Target, a MarR family transcriptional regulator from Priestia: MNDESKDWRRHLSQKESLICFRLSLDMMKEERINLTEKEMMEVCGYKHMKSFKNHLSKLIEKGIIVIKKDEDYVDKPYCFDPDYVEYNEVGPRMYFRPLRNLQYTT

Starting antibody Fv: VH: EVQLVESGGGLVQPGGSLRLSCAASGFTYPGPRAHWVRQAPGKGLEWVASINLYIGGTSYADSVKGRFTISADTSKNTAYLQMNSLRAEDTAVYYCARDALDKYEYDQYFAYWGQGTLVTVSS VL: DIQMTQSPSSLSASVGDRVTITCRASQSIGSNLAWYQQKPGKAPKLLIYSASTLQSGVPSRFSGSRSGTDFTLTISSLQPEDFATYYCQQLYSRPYTFGQGTKVEIK

Here is the predicted structure of the unmutated complex.
């Protein structure tokens, strides 16, 4: 890996991006994903929870998805970080800002 | 052993600028975010800003929006806080903090803190 | 913004006493609350996260609990090293607000 390894933190994999897009269609108030973990797996097209959770854990490690425990949503603990959500007349959707404040060296 | 070391504090006049640094080392299970928290003399803790080190999202307390900028240089394992248009009420010890992921709960929390650096804004 | 109202602002107690500190959120935050200990001249130290989970290395005399939007930090038998200021913090939504702090003084 050359300098591209220093840029991986700014970049979601193609699968990670597709997961974010699909899950964002079921976003509710306060950026909560209105789906159980099993439903998340199913709508993202995964047949096996282990495979789905491997990708989900990467989104959590990157801070795109956060866990917010709430007794009103015990089986739906996953939220998008609001820094990556914008709202319009259609509703909320994901977006990512450029990493202007990060500096890289060669 | 995780260490966070702040630097760059000092005495500055109102309207002036300072840049704080937070050098990090020793992480085994780093979380994705760095934070700045300040504490005015004799007062409580106030969250100031956060940055996501992977994808660059930033957020700020209303009291500092437009004046402070959080950034990071991942090659140096260092976060920064650029403070412009400083006011007397910005006088505080500034701590950097990092979250960590609990592998069983995936909770966010400010698990690691530096020792703080003092910023004094006075005429 | 979510306000965190912490009480009391200070207290004095003897070694061995049971000490209770409370924090109330202005809206539901689930269990997304942390407790910190700060000794004079030192950085805060995480004690409890997720309202009731003890951080590794924290003595078992510390405990946390939740009832609705009311959160409690309890020290079951106060020790001399527990002289400190204690803060709650909500981590449900930005800004990640802290309570005003509770200073615990040992008689």
């Amino acid at each position: 890996m050359n300098d591209e390894s220093k840029d991986w933190r700014r970049h979601l994999s193609q699968k990670e991006s597709l997961i974010c897009f699909r899950l964002s269609l079921d976003m509710m108030k306060e950026e909560r994903i209105n789906l159980t973990e099993k439903e998340m797996m199913e709508v993202c097209g995964y047949k096996h929870m282990k495979s789905f959770k491997n990708h989900l854990s990467k989104l959590i490690e990157k801070g795109i998805i956060v866990i917010k425990k709430d007794e009103d949503y015990v089986d739906k603990p996953y939220c998008f970080d609001p820094d990556y959500v914008e709202y319009n007349e259609v509703g909320p959707r994901m977006y990512f800002r450029p990493l202007r404040n990060l500096q890289y060296t060669t | 052993e995780v260490q966070l070391v702040e630097s760059g504090g000092g005495l500055v006049q109102p309207g002036g600028s300072l840049r704080l640094s937070c050098a990090a080392s020793g992480f085994t299970y780093p979380g994705p975010r760095a934070h700045w928290v300040r504490q005015a003399p004799g007062k409580g803790l106030e969250w100031v800003a956060s940055i996501n080190l992977y994808i660059g999202g930033t957020s700020y307390a209303d009291s500092v929006k437009g004046r402070f900028t959080i950034s990071a240089d991942t090659s140096k394992n260092t976060a920064y806080l650029q403070m412009n248009s400083l006011r007397a009420e910005d006088t505080a010890v500034y701590y950097c903090a990092r979250d960590a992921l609990d592998k069983y709960e995936y909770d966010q929390y400010f698990a690691y803190w530096g020792q703080g650096t003092l910023v004094t804004v006075s005429s | 913004d979510i306000q965190m109202t912490q009480s009391p602002s200070s207290l004095s107690a003897s070694v061995g006493d049971r000490v209770t500190i409370t924090c109330r959120a202005s809206q539901s935050i689930g269990s997304n609350l942390a407790w910190y200990q700060q000794k004079p001249g030192k950085a805060p130290k995480l004690l409890i996260y997720s309202a009731s989970t003890l951080q590794s290395g924290v003595p078992s005399r510390f405990s946390g609990s939740r009832s609705g939007t009311d959160f409690t930090l309890t020290i079951s038998s106060l020790q001399p090293e527990d002289f400190a200021t204690y803060y709650c913090q909500q981590l449900y939504s930005r800004p990640y607000t802290f309570g005003q702090g509770t200073k615990v003084e040992i008689k």

H: and L: mark the antibody's heavy and light chains, each numbered sequentially, and unprefixed residues belong to the target. The site ran from a helix end (Ile60 to Lys62) along a strand into a charged loop (Lys68 to Glu71), with Asp81, Asp83 and Tyr84 nearby. All structures and outcomes here were computed, not measured.

## Design 1

H:Gly57Glu and H:Ser59Ile replaced a glycine whose backbone hydrogen-bonded to Tyr84 and a serine that grazed Asp83. This binder was predicted to stick about as well as the starting design, which remained the current lead. H:Glu57 hydrogen-bonded to Tyr84 and reached Leu99 and Leu102, but the pose shifted and packing on Ile60 and Ile64 disappeared, perhaps cancelling the gain.

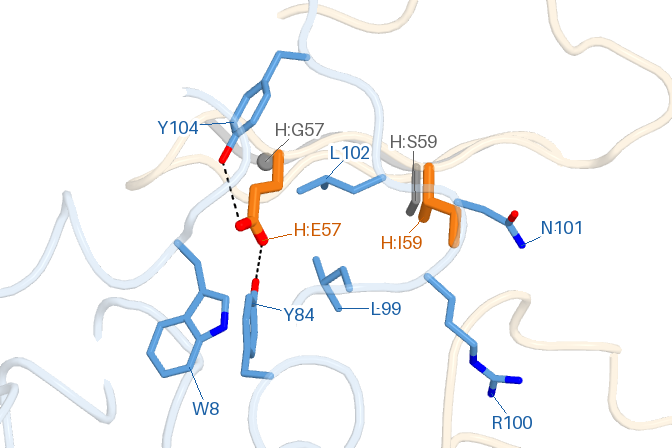
H:Gly57Glu and H:Ser59Ile near Tyr84 and Leu102, with old side chains gray, new ones orange and target residues blue. Dashes in these pictures mark polar contacts in a single prediction; a bond that most other predictions lack is treated as absent in the text.

## Design 2

L:Gly30Ser and L:Ser31Leu changed residues that brushed Lys69, while L:Arg94Val replaced a salt-bridge partner of Asp81 and Asp83. Versus the current lead, this variant was probably the weaker binder. No reliable pose emerged, possibly because valine cannot pair with those aspartates.

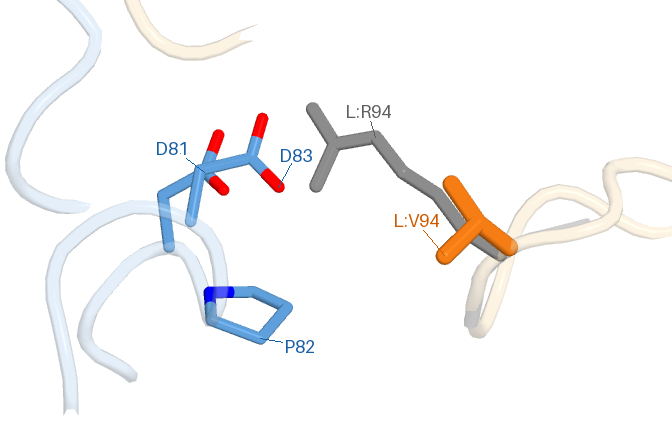
L:Arg94Val on the lead's pose, beside Asp81 and Asp83.

## Design 3

H:Arg33Ile replaced an arginine that bonded to Asp81 and the Gly63 backbone. H:Asn52Leu replaced an asparagine hydrogen-bonded to Tyr84 and the Lys62 backbone. With both, the predicted grip was worse, and the binder could not be placed confidently. Neither hydrocarbon side chain can make those polar bonds, a likely cost.

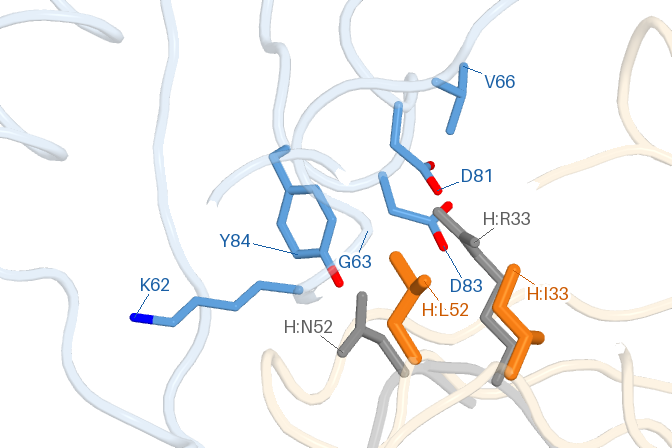
H:Arg33Ile and H:Asn52Leu on the lead's pose, near Lys62, Gly63 and Asp81.

## Design 4

H:Ile55Phe altered a residue resting on Ile64 and Tyr84, alongside L:Gly30Ser by the charged loop and L:Arg94Lys at the aspartate pair. The computed call was no real difference, so the lead stayed. H:Phe55 added Trp8, His11 and Lys62, and L:Ser30 hydrogen-bonded to Asp70. However, L:Lys94 bridged only Asp83 and the shifted pose lost packing on Lys68, which may have evened things out.

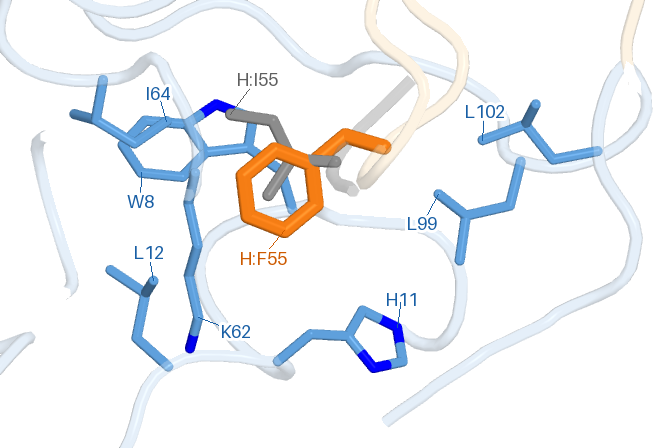
H:Ile55Phe among Trp8, His11, Lys62 and Ile64.

## Design 5

H:Arg33Leu and L:Arg94Trp replaced both arginines that paired with Asp81. The binder bearing them was expected to stick worse than the current lead. Its pose was uncertain, plausibly because the acidic patch had lost both positive partners.

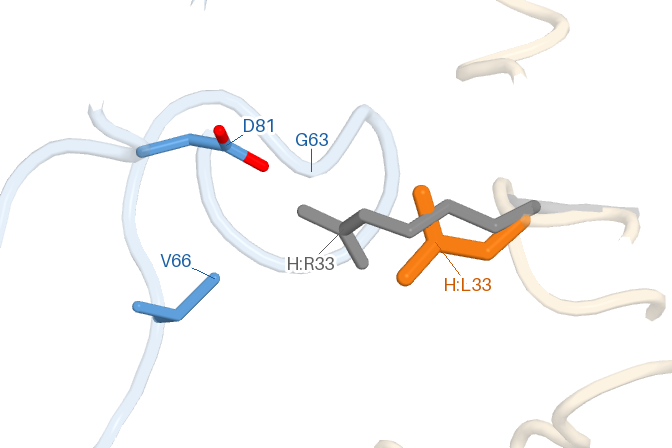
H:Arg33Leu on the lead's pose, near Gly63 and Asp81.

## Design 6

H:Ile51Val changed a residue with no stable contact, and H:Asn52Asp changed the hydrogen-bond partner of Lys62 and Tyr84. This was probably a weaker binder than the current lead, with no dependable pose. Aspartate lacks asparagine's amide donor, which the Lys62 backbone may need.

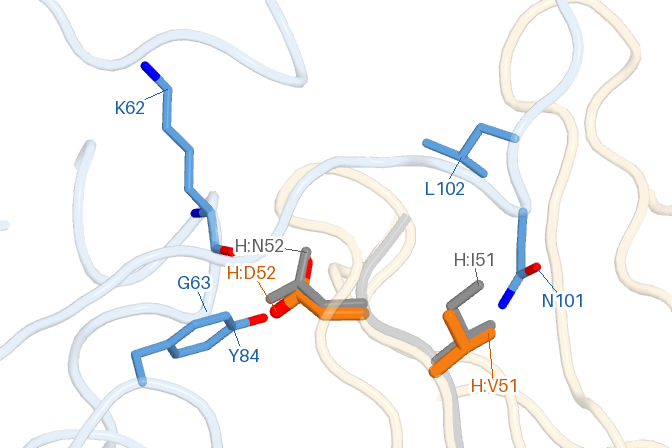
H:Ile51Val and H:Asn52Asp on the lead's pose, near Lys62 and Tyr84.

## Design 7

H:Ile55Asn changed the side chain lying against Ile64 and Tyr84, and L:Gly30Asp changed a glycine skimming Lys69 and Asp70. The modelled grip weakened, and no convincing pose was found. A polar amide on a greasy patch, or an acid beside Asp70, could be responsible.

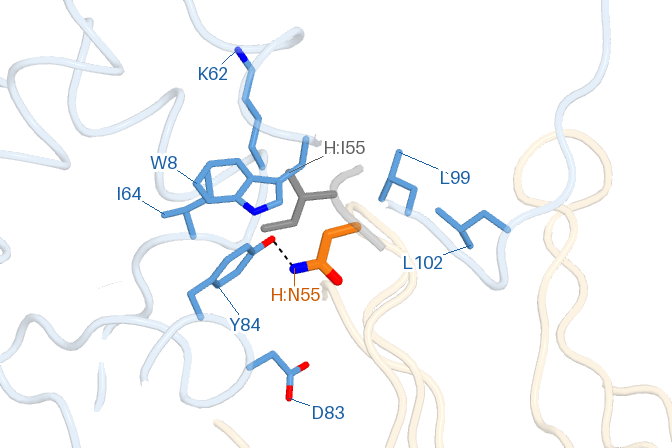
H:Ile55Asn near Trp8, Ile64 and Tyr84.

## Design 8

H:Tyr54Arg replaced a ring lying on Glu61 and Lys62, H:Gly57Asn changed the backbone partner of Tyr84, and L:Arg94Phe replaced the arginine at the aspartate pair. The predicted call was worse. Without a trustworthy pose the cause stayed open, though lost ring packing and lost salt bridges were both candidates.

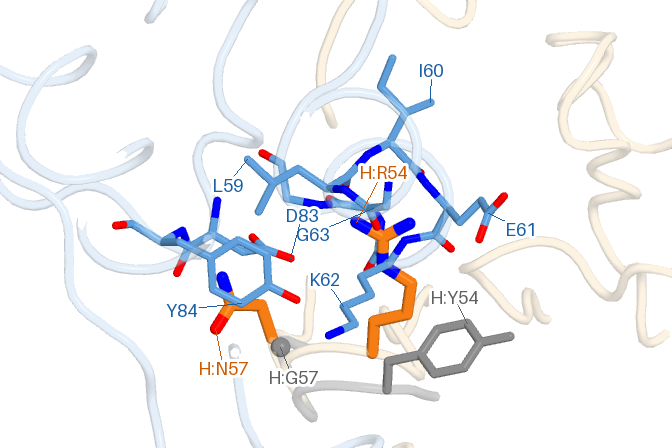
H:Tyr54Arg and H:Gly57Asn on the lead's pose, near Glu61, Lys62 and Tyr84.

## Design 9

H:Arg33Ile, at the Gly63 and Asp81 contact, came with H:Gly56Leu, which had no regular partner, and L:Ser93Tyr, which grazed Lys68. This binder was predicted to stick less well than the current lead and had no settled pose. Losing the arginine was again a suspect, though the two bulkier residues might also have crowded their loops.

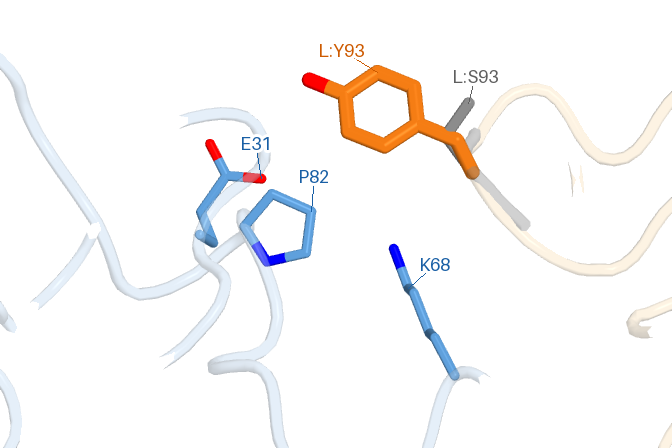
L:Ser93Tyr on the lead's pose, near Glu31, Lys68 and Pro82.

## Design 10

H:Ile55Leu and H:Leu101Ile reshaped side chains touching Ile64 and Tyr84, and Glu61, respectively. H:Asp107Ser replaced a salt-bridge partner of Lys69. This variant was probably a far stronger binder, and it became the current lead.

H:Leu55 kept its partners and added Lys62, H:Ile101 stayed on Glu61, and H:Ser107 made no lasting contact. Leucine's branching may fit the patch better, but these modest changes hardly explained so large a gain, and no substitution was tested alone.

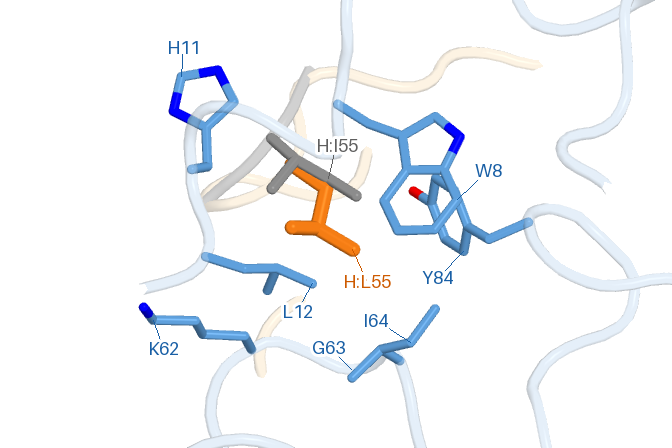
H:Ile55Leu beside Lys62, Ile64 and Tyr84, with the old binder overlaid on the new pose.

## Design 11

H:Ile51Val and H:Gly56Thr changed residues with little or no contact, while L:Tyr92Gly replaced a ring resting on Glu30. The predicted grip was worse than the current lead's. The pose moved, H:Thr56 only brushed the target, and L:Gly92 merely grazed Lys68. Losing the tyrosine's packing was a plausible cause.

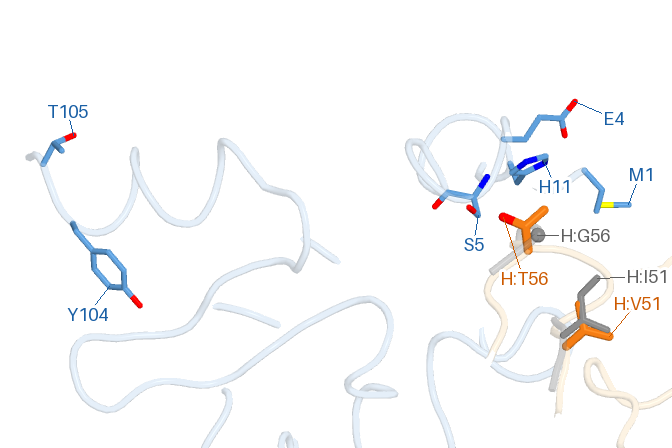
H:Ile51Val and H:Gly56Thr near Ser5, His11 and Tyr104.

## Design 12

H:Leu55Ile restored isoleucine at the Lys62, Ile64 and Tyr84 patch. It came with H:Ile51Met, which lacked a stable partner, and L:Ser50Gly, which skimmed Lys69. The computed call was worse. H:Ile55 traded Lys62 for His11, the other two made no stable contact, and H:Tyr106 left Ile67. This fitted a preference for leucine at H:55 without proving it.

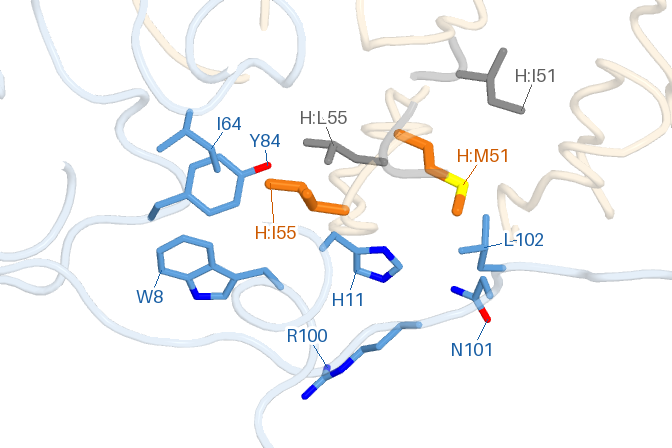
H:Leu55Ile and H:Ile51Met near His11, Ile64 and Tyr84.

## Design 13

H:Lys103Trp replaced a lysine that only brushed Glu61, and L:Ser28Arg replaced a serine with no regular contact. The binder bearing both was predicted to stick better and became the current lead.

H:Trp103 lay against Leu56, Ser57 and Ile60, H:Ile101 also reached Ile60, and L:Arg28 formed salt bridges with Asp70 and Asp72. Covering the helix and pairing the loop's acids apparently outweighed a few losses, including the L:Arg94 bridge to Asp83.

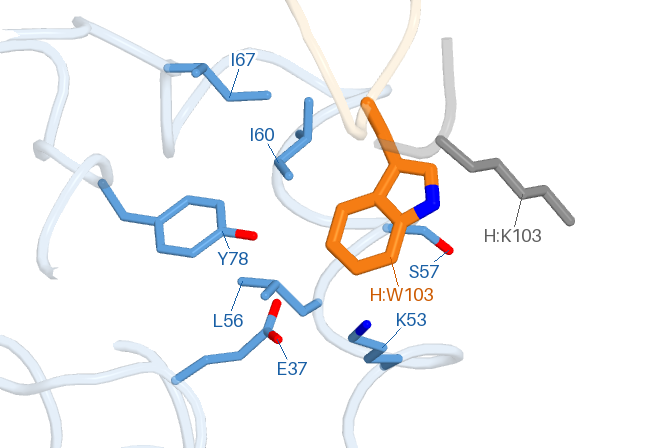
H:Lys103Trp beside Leu56, Ser57 and Ile60.

## Design 14

H:Arg33Tyr changed an arginine that now only lightly touched Gly63, Val66 and Asp81. L:Asn32Asp changed a residue that lay on Lys68 and hydrogen-bonded to the Lys69 backbone. Versus the current lead, this was probably a much weaker binder. H:Tyr33 hydrogen-bonded to Asp81, while L:Asp32 kept only the Lys68 packing. Both substitutions made the binder more negative, but the contacts alone did not account for such a drop.

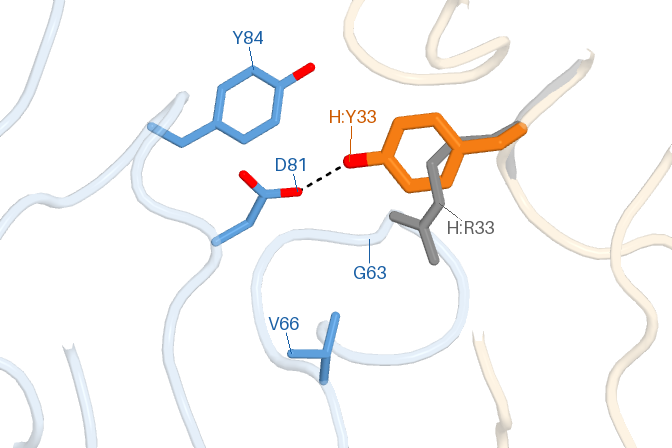
H:Arg33Tyr near Gly63, Val66 and Asp81.

## Design 15

H:Arg33Tyr, by Asp81, was combined with H:Leu53Phe, where leucine grazed Leu102 and Tyr104, and H:Tyr104Glu, where the binder's tyrosine grazed Lys53. The modelled grip was far worse. H:Tyr33 again hydrogen-bonded to Asp81, and the other two held no stable contact. A neutral hydrogen bond seemed a poor substitute for a positive charge here.

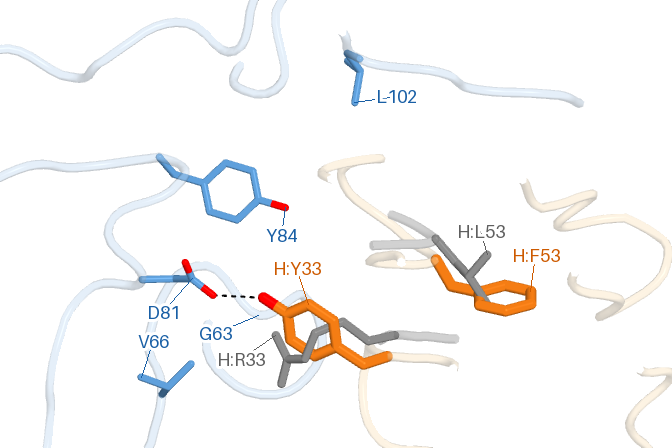
H:Arg33Tyr and H:Leu53Phe near Asp81, Tyr84 and Leu102.

## Design 16

H:Leu53Phe and H:Tyr104Glu, both at lightly touching positions, were combined with L:Asn32Asp at the Lys68 and Lys69 contact. The predicted call was better, making this the current lead.

L:Asp32 formed a salt bridge with Lys68, while H:Phe53 and H:Glu104 only skimmed the target. H:Glu105 and H:Ser107 gained backbone hydrogen bonds to Lys69 and Ile67, so CDR-H3 may have settled along the strand edge. All three substitutions had appeared in designs 14 or 15, which pointed to H:Arg33Tyr as the likely cause of those drops.

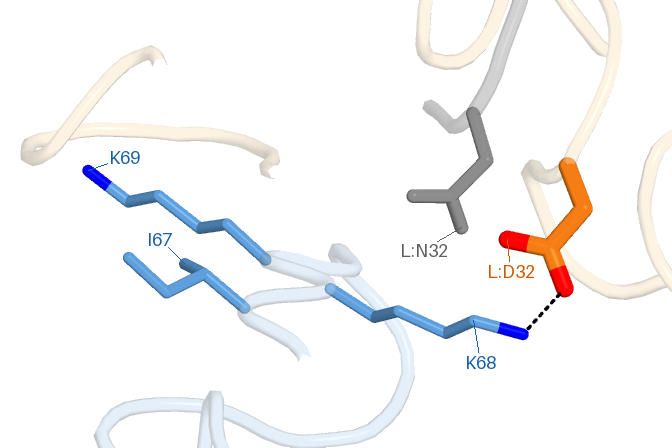
L:Asn32Asp beside Ile67, Lys68 and Lys69.

## What the target wants

Design 16 was the best overall, with a confident modelled interface and far better predicted binding than the start. It carried the substitutions from designs 10, 13 and 16.

Its sequence: VH: EVQLVESGGGLVQPGGSLRLSCAASGFTYPGPRAHWVRQAPGKGLEWVASINFYLGGTSYADSVKGRFTISADTSKNTAYLQMNSLRAEDTAVYYCARDAIDWEEYSQYFAYWGQGTLVTVSS VL: DIQMTQSPSSLSASVGDRVTITCRASQRIGSDLAWYQQKPGKAPKLLIYSASTLQSGVPSRFSGSRSGTDFTLTISSLQPEDFATYYCQQLYSRPYTFGQGTKVEIK

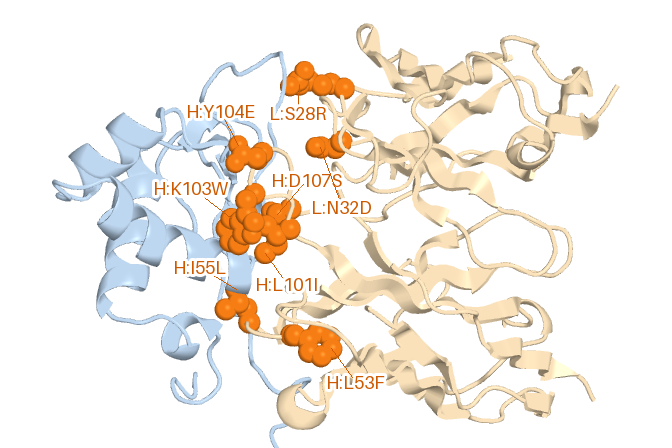
The whole final complex, with the target pale blue, the binder pale orange and substituted side chains as orange spheres.

The predictions favored hydrophobic cover in two places: leucine at H:55 against Trp8, Lys62, Ile64 and Tyr84, and tryptophan at H:103 with isoleucine at H:101 over Ile60 and Glu61. They also favored matched charges, with H:Arg33 and L:Arg94 facing Asp81, L:Arg28 facing Glu30 and Asp72, and L:Asp32 and H:Glu105 facing Lys68 and Lys69. Hydrogen bonds to the target's backbone completed the interface, from H:Asn52 to Lys62, CDR-H3 to Ile67 and Lys69, and unchanged heavy-chain framework to the tail from Asn101 to Thr105.

The clearest thing to avoid was replacing H:Arg33, since every such design had weaker predicted binding. Designs also fared worse when they had an uncharged residue at L:94 or asparagine at H:55, or lost H:Asn52, H:Tyr54 or L:Tyr92, although those substitutions always came with others.